Design review of a minibinder against nucleoside 2-deoxyribosyltransferase

The target was a nucleoside 2-deoxyribosyltransferase from Alphaproteobacteria, or possibly one domain of it, and the binder was a 63-residue minibinder.

Target sequence: MKNRPTIYFAAPLFNDRERAFNTKVAHELERYAEVFLPQRDGELLSELIQNGMTASLAERRIFRADALAMRNSDLLVAILDGAHIDEAVAFEIGFACGLNCCCVGLQTDTRRALPSGNNPMIGQSLHRIFPELEALYDWVTCWSAEWFATNLRSTA

Starting design: RRGLDRYNSLFGYDPDAPDDENRRRVARSPKARAAGAFYAFYFAEQGDRERSRRYLRLALEAR

Predicted complex (target, then binder):
């Protein structure tokens, strides 16, 4: 039985700027929940291959680990910033939504801030999209408190 | 490190106020059930069974 809610952090991680941003946000969210951050808590494809694993086996292992993390999460937080939403993030939103996992997004990138700037499959899979970090943090704080309310009898 | 300051701000909890005042503050919160549940959990983790029980009752009585 877990004592805190769990968040899966879905974000692009392909350069230092993205990874630094993801680390910053995950650290703040960890004040309110346990966070699975793929770049930190997951396995890296390049490292598995360098250590002798075939690419096929490495990819399967990474997918299974990340899928398990999403299955065990109470919330998925998706970083939508960029000219396009990252394809792995889009998949993870759909996967988590199909598991009845609540999904929310952060979109600070004004290029796609217009009402219908996102693909409707993605937009409709997200419970909320926040335009700035403080709004996300406030919502997650309340959401985590609601998690304790839902689990009140099991913790008392 | 647990973000207690943000919880306090959102739920109207003042760490410098007496417990009976804070229970009234939490009860008036728009999210009184969630707030009460959080503080029940928080004080249980601190070993304060009496305060934990008071906030648990508050949460169970909230709408």
């Amino acid at each position: 039985m877990k004592n805190r809610p769990t968040i899966y952090f879905a974000a692009p991680l392909f350069n230092d700027r993205e990874r630094a941003f993801n680390t910053k946000v995950a650290h703040e969210l960890e004040r309110y929940a346990e966070v699975f951050l793929p770049q930190r808590d997951g396995e890296l494809l390049s490292e598995l291959i360098q250590n002798g694993m075939t690419a096929s086996l490495a990819e399967r292992r990474i997918f299974r680990a990340d899928a398990l993390a999403m299955r065990n999460s109470d919330l998925l937080v998706a970083i939508l910033d960029g000219a396009h939403i990252d394809e792995a993030v889009a998949f993870e939103i759909g996967f988590a939504c199909g598991l009845n996992c609540c999904c929310v997004g952060l979109q600070t990138d004004t290029r796609r801030a217009l009402p219908s700037g996102n693909n409707p499959m993605i937009g409709q899979s997200l419970h909320r999209i926040f335009p700035e970090l403080e709004a996300l943090y406030d919502w997650v704080t309340c959401w985590s408190a609601e998690w304790f309310a839902t689990n009140l009898r099991s913790t008392a | 490190r647990r973000g207690l300051d943000r919880y306090n701000s959102l739920f109207g909890y003042d760490p410098d106020a007496p417990d009976d005042e804070n229970r009234r503050r939490v009860a008036r919160s728009p999210k009184a059930r969630a707030a009460g549940a959080f503080y029940a959990f928080y004080f249980a983790e601190q070993g304060d069974r009496e305060r934990s029980r008071r906030y648990l009752r508050l949460a169970l009585e909230a709408r």

The target site was mostly helical. It combined a charged patch (E28, R31, E134 and D138, with Y32 alongside) and a less polar stretch from T141 through F148 to the loop residue L152. Every structure and binding outcome described here was computed, not measured.

1. In this model, A37P with L60Y appeared to leave the binder worse at binding than the starting design. Binder A37 had rested against target F148, and binder L60 against target L152. The mutant could not be placed reliably. Proline may have disrupted helix 3, but neither mutation was tested alone.

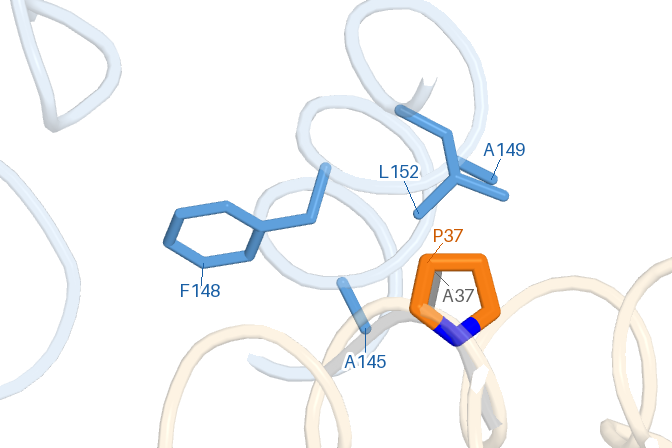
A37P overlaid on the earlier pose near target F148 and A149, with the old side chain gray, the new one orange and target residues blue. Only one of the repeated predictions is pictured each time, with dashes for its possible hydrogen bonds; the text goes by what most predictions agree on, which may be fewer bonds.

2. The binder bearing R6S and F41I was predicted to engage the target less tightly than the starting design. Binder R6 had formed salt bridges with target E28, E134 and D138, while binder F41 had touched target N3 and F148. No dependable pose emerged, but a short, neutral serine would be unlikely to replace those bridges.

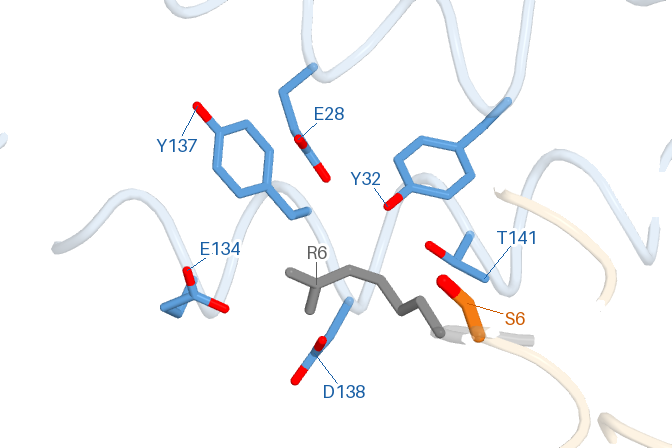
R6S overlaid on the earlier pose near target E28, E134 and D138.

3. In silico, Y7K with A37Y lowered affinity relative to the starting design. Binder Y7 had lain against target Y32 and T141 and hydrogen-bonded to S144. The mutant's placement was uncertain. Losing that ring, or crowding target F148 with a tyrosine at binder position 37, could each have contributed.

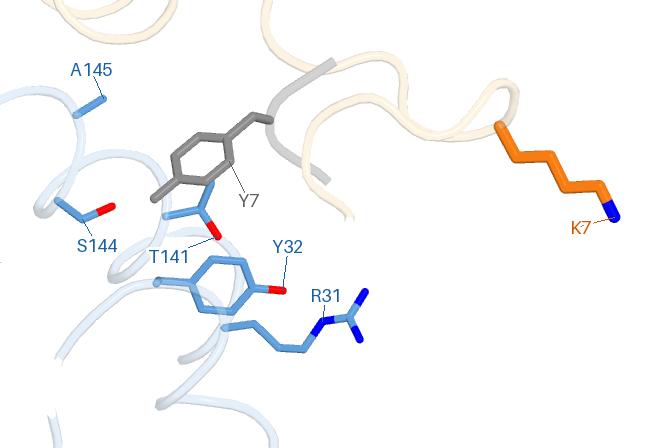
Y7K overlaid on the earlier pose near target Y32, T141 and S144.

4. In this model, R1D with L56R appeared to improve binding over the starting design. Binder R1 had only grazed target R31, whereas D1 formed a salt bridge with it. Binder R56 kept the leucine's contact with target L152 and added hydrogen bonds to that residue's backbone and to target T155. These gains seemingly outweighed a lost bridge between binder R6 and target E28. This mutant became the best design so far.

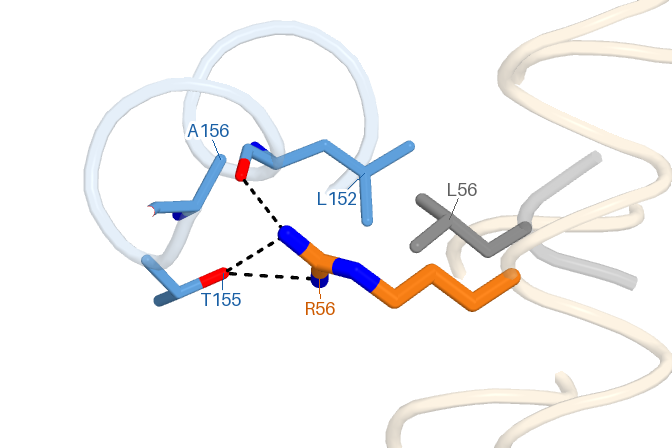
L56R beside target L152 and T155.

5. The binder bearing R2G and F41I was predicted to bind less tightly than the best design so far. Glycine removed a positive charge near target R31, along with most of the contact there. Binder I41 still reached target F148 and also touched N3, while binder R56 traded its hydrogen bond to target T155 for one to the R153 backbone. The contacts did not clearly explain the decline.

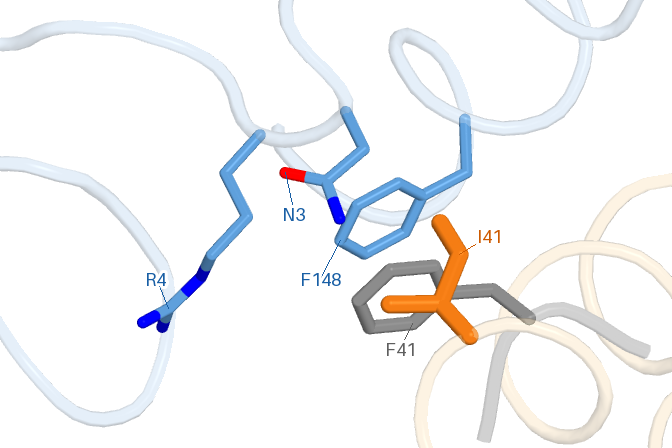
F41I beside target N3, R4 and F148.

6. In silico, R6M with Y7W sharply lowered affinity. No reliable pose was found. Methionine lacked the charge that had paired binder R6 with target E134 and D138, and tryptophan lacked the hydroxyl of binder Y7, which had bonded to target S144. Either loss might have loosened helix 1 from the site.

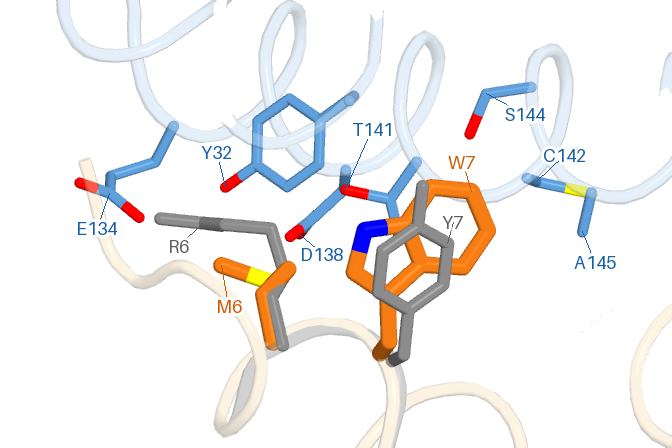
R6M and Y7W overlaid on the earlier pose near target Y32, E134, D138 and S144.

7. In this model, L10Y with A37D appeared to leave the binder far worse at binding. Binder L10 had contacted target C142, and binder A37 had nestled against target F148 and A149. The new arrangement was unresolved, but a charge against those nonpolar residues was plausibly costly, as was extra bulk at position 10.

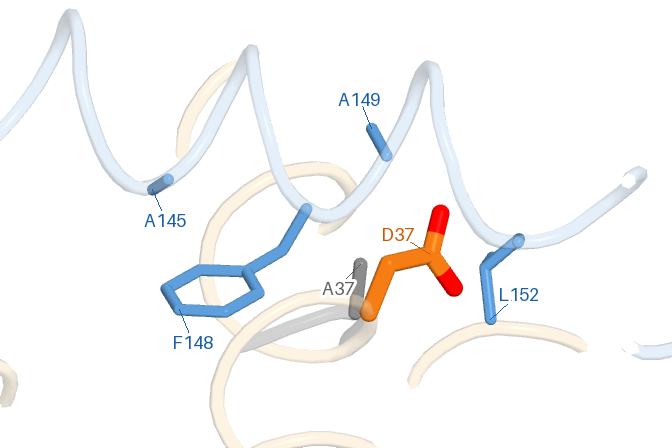
A37D overlaid on the earlier pose near target F148 and A149.

8. The binder bearing A34N and R56L was predicted to engage the target far less tightly than the best design so far. Binder A34 had sat against target A145 and E146. Restoring leucine at position 56 removed the side chain that hydrogen-bonded to target L152 and T155. The mutant had no trustworthy pose, and the two effects could not be separated.

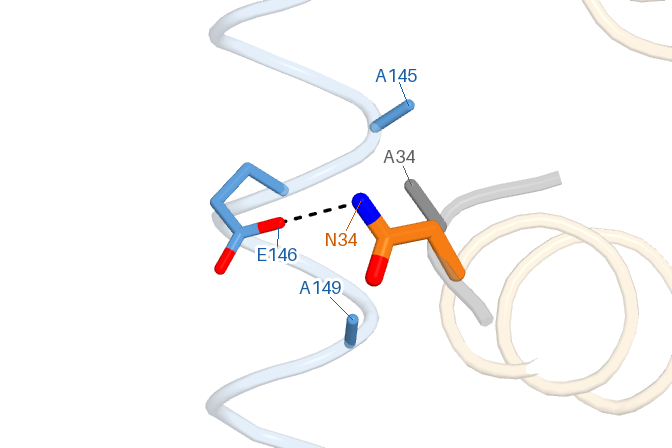
A34N beside target A145, E146 and A149.

9. In silico, R6L with A37Y greatly lowered affinity. The complex was again poorly defined. Leucine could not pair with target E134 and D138 as binder R6 had, and tyrosine was probably too large for the space beside target F148 and A149.

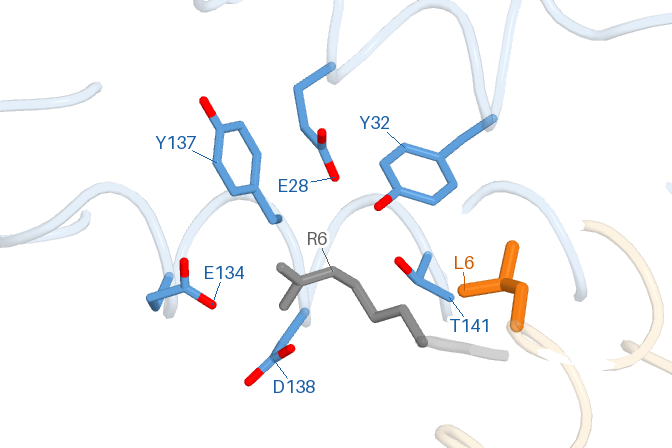
R6L overlaid on the earlier pose near target Y32, E134 and D138.

10. In this model, G3Q with F41L appeared to make binding much worse. Binder G3 had only skimmed target R31 and Y32, while binder F41 had leaned on target F148. No firm pose resulted. The loop may have needed glycine's flexibility, or leucine may have been a poor substitute for the aromatic ring.

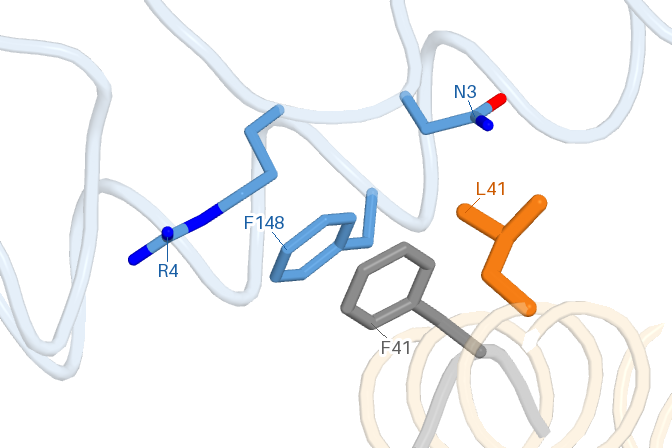
F41L beside target N3, R4 and F148.

11. The binder bearing G3Y and Y7N was predicted to hold the target far less tightly than the best design so far. Its position on the target was uncertain. Asparagine was probably too short to span target Y32, T141, S144 and A145 as binder Y7 had, although replacing glycine could also have mattered.

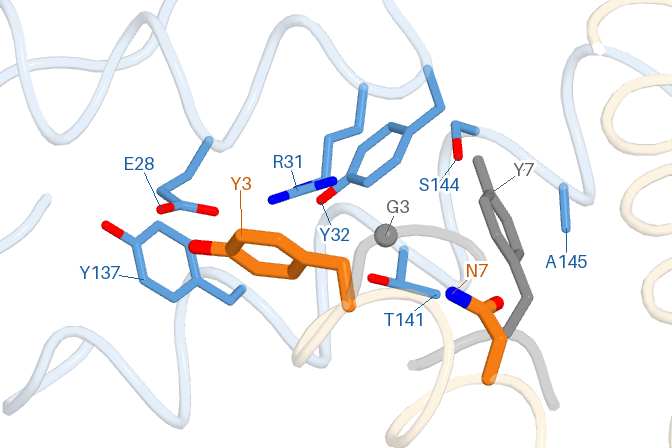
Y7N and G3Y beside target R31, Y32, T141 and S144.

12. In silico, R2L alone greatly raised affinity and was carried forward. Binder R2 had pressed its positive charge close to target R31. Leucine only brushed target R4 and R31, and binder R6 regained its bridge to target E28. Relief of repulsion was a likely contributor. R2G had also removed that charge, so its benefit may have been masked by F41I, or leucine suited the loop better.

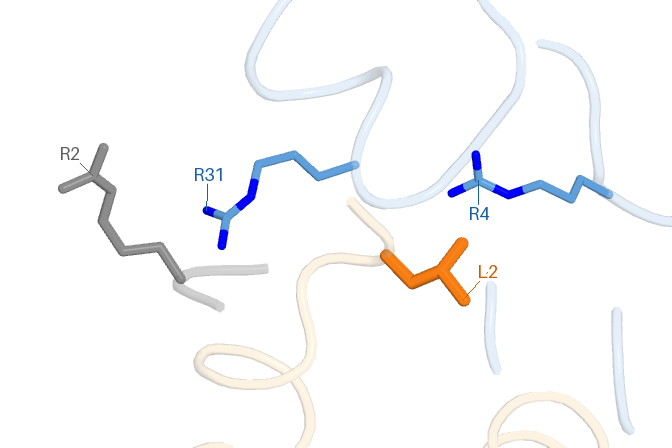
R2L near target R4 and R31, with the old binder overlaid on the new pose.

13. In this model, K31Y appeared to leave the binder far worse at binding. Binder K31 had lain against target C142 and formed a salt bridge with E146, whereas tyrosine made only a glancing contact with C142. The lost contacts, a poor fit for the ring in this loop, or both could have been responsible.

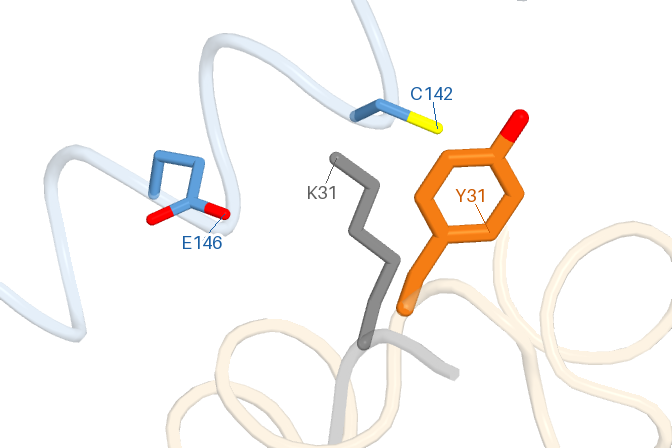
K31Y beside target C142 and E146.

14. The binder bearing G3D and F41N was predicted to bind much less tightly than the best design so far. No convincing pose remained. Binder F41 had contacted target R4 and F148, a role that small, polar asparagine probably filled poorly. The effect of losing binder G3 again could not be separated.

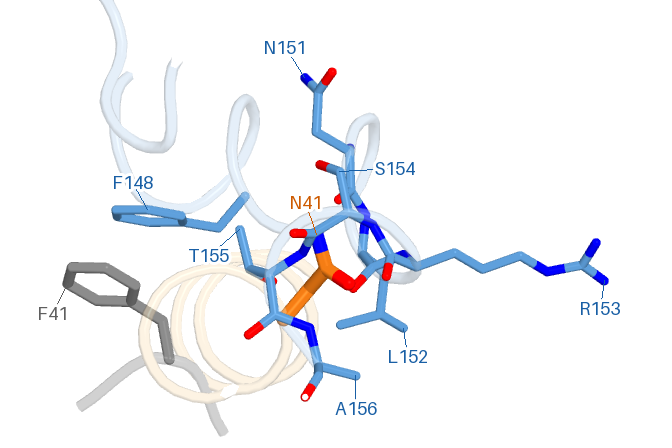
F41N overlaid on the earlier pose near target F148 and L152.

15. In silico, A32G with A34E raised affinity, and both mutations were kept. Binder position 32 had no lasting target contact before or after, and binder E34 retained alanine's contacts with target A145 and E146. Binder D1 gained packing against target R31, and binder R56 bonded to the backbone of target R153. Binder K31 lost its contacts with target C142 and E146, suggesting they were dispensable here. The mutated positions themselves offered no clear explanation.

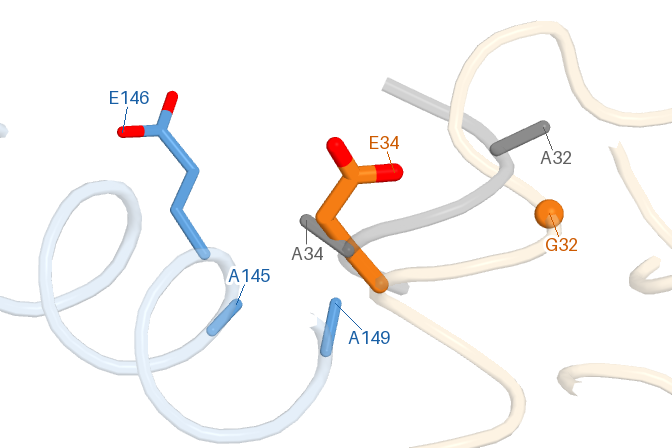
A34E and A32G with target A145, E146 and A149.

16. In this model, D1R appeared to weaken binding. Binder D1's salt bridge and packing with target R31 gave way to a backbone hydrogen bond, and binder E34 came close to the like-charged target E146. This single reversal supported a benefit from aspartate independent of L56R.

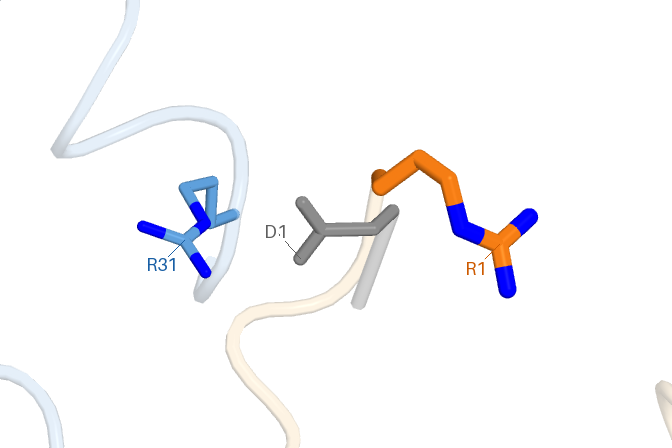
D1R beside target R31.

17. The binder bearing D5E was predicted to engage the target about as tightly as the best design so far. Binder D5 had bridged to target R31, whereas E5 made no persistent contact. The bridge may have mattered little because binder D1 also paired with that arginine. D5 was retained.

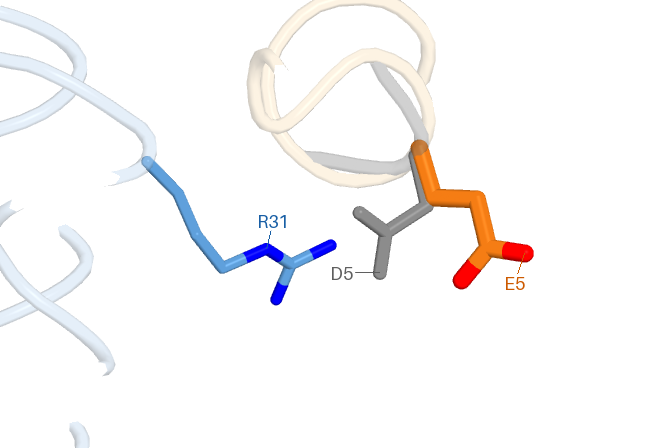
D5E beside target R31.

The best design overall was mutant 15, which carried R1D, R2L, A32G, A34E and L56R. It was predicted to bind far better than the starting design, with a confidently modelled interface.

Final design: DLGLDRYNSLFGYDPDAPDDENRRRVARSPKGREAGAFYAFYFAEQGDRERSRRYRRLALEAR

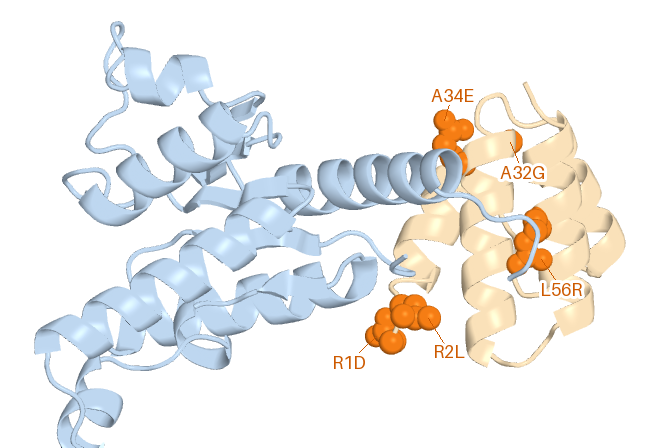
The final complex, with the target pale blue, the binder pale orange and side chains that differ from the start shown as orange spheres.

At the target's charged patch, the predictions favored an acid at binder position 1 and leucine over arginine at position 2, both near target R31. Binder R6 supplied a long, positive side chain for target E28, E134 and D138, and binder Y7 supplied a ring for target Y32 and T141 and a hydrogen bond to S144. Along the less polar stretch, nonpolar binder L10 and F11 covered target T141, C142 and A145, while small A37 and aromatic F38 and F41 on the binder surrounded target F148. Binder R56 and L60 met target L152, with the arginine also bonding to nearby backbone.

The predictions disfavored arginine at binder positions 1 and 2 and tyrosine at 31, each on the evidence of a single mutation. Less certainly, because these changes came in pairs, they disfavored replacing binder G3, R6, Y7 or F41, or putting proline, bulk or negative charge at position 37.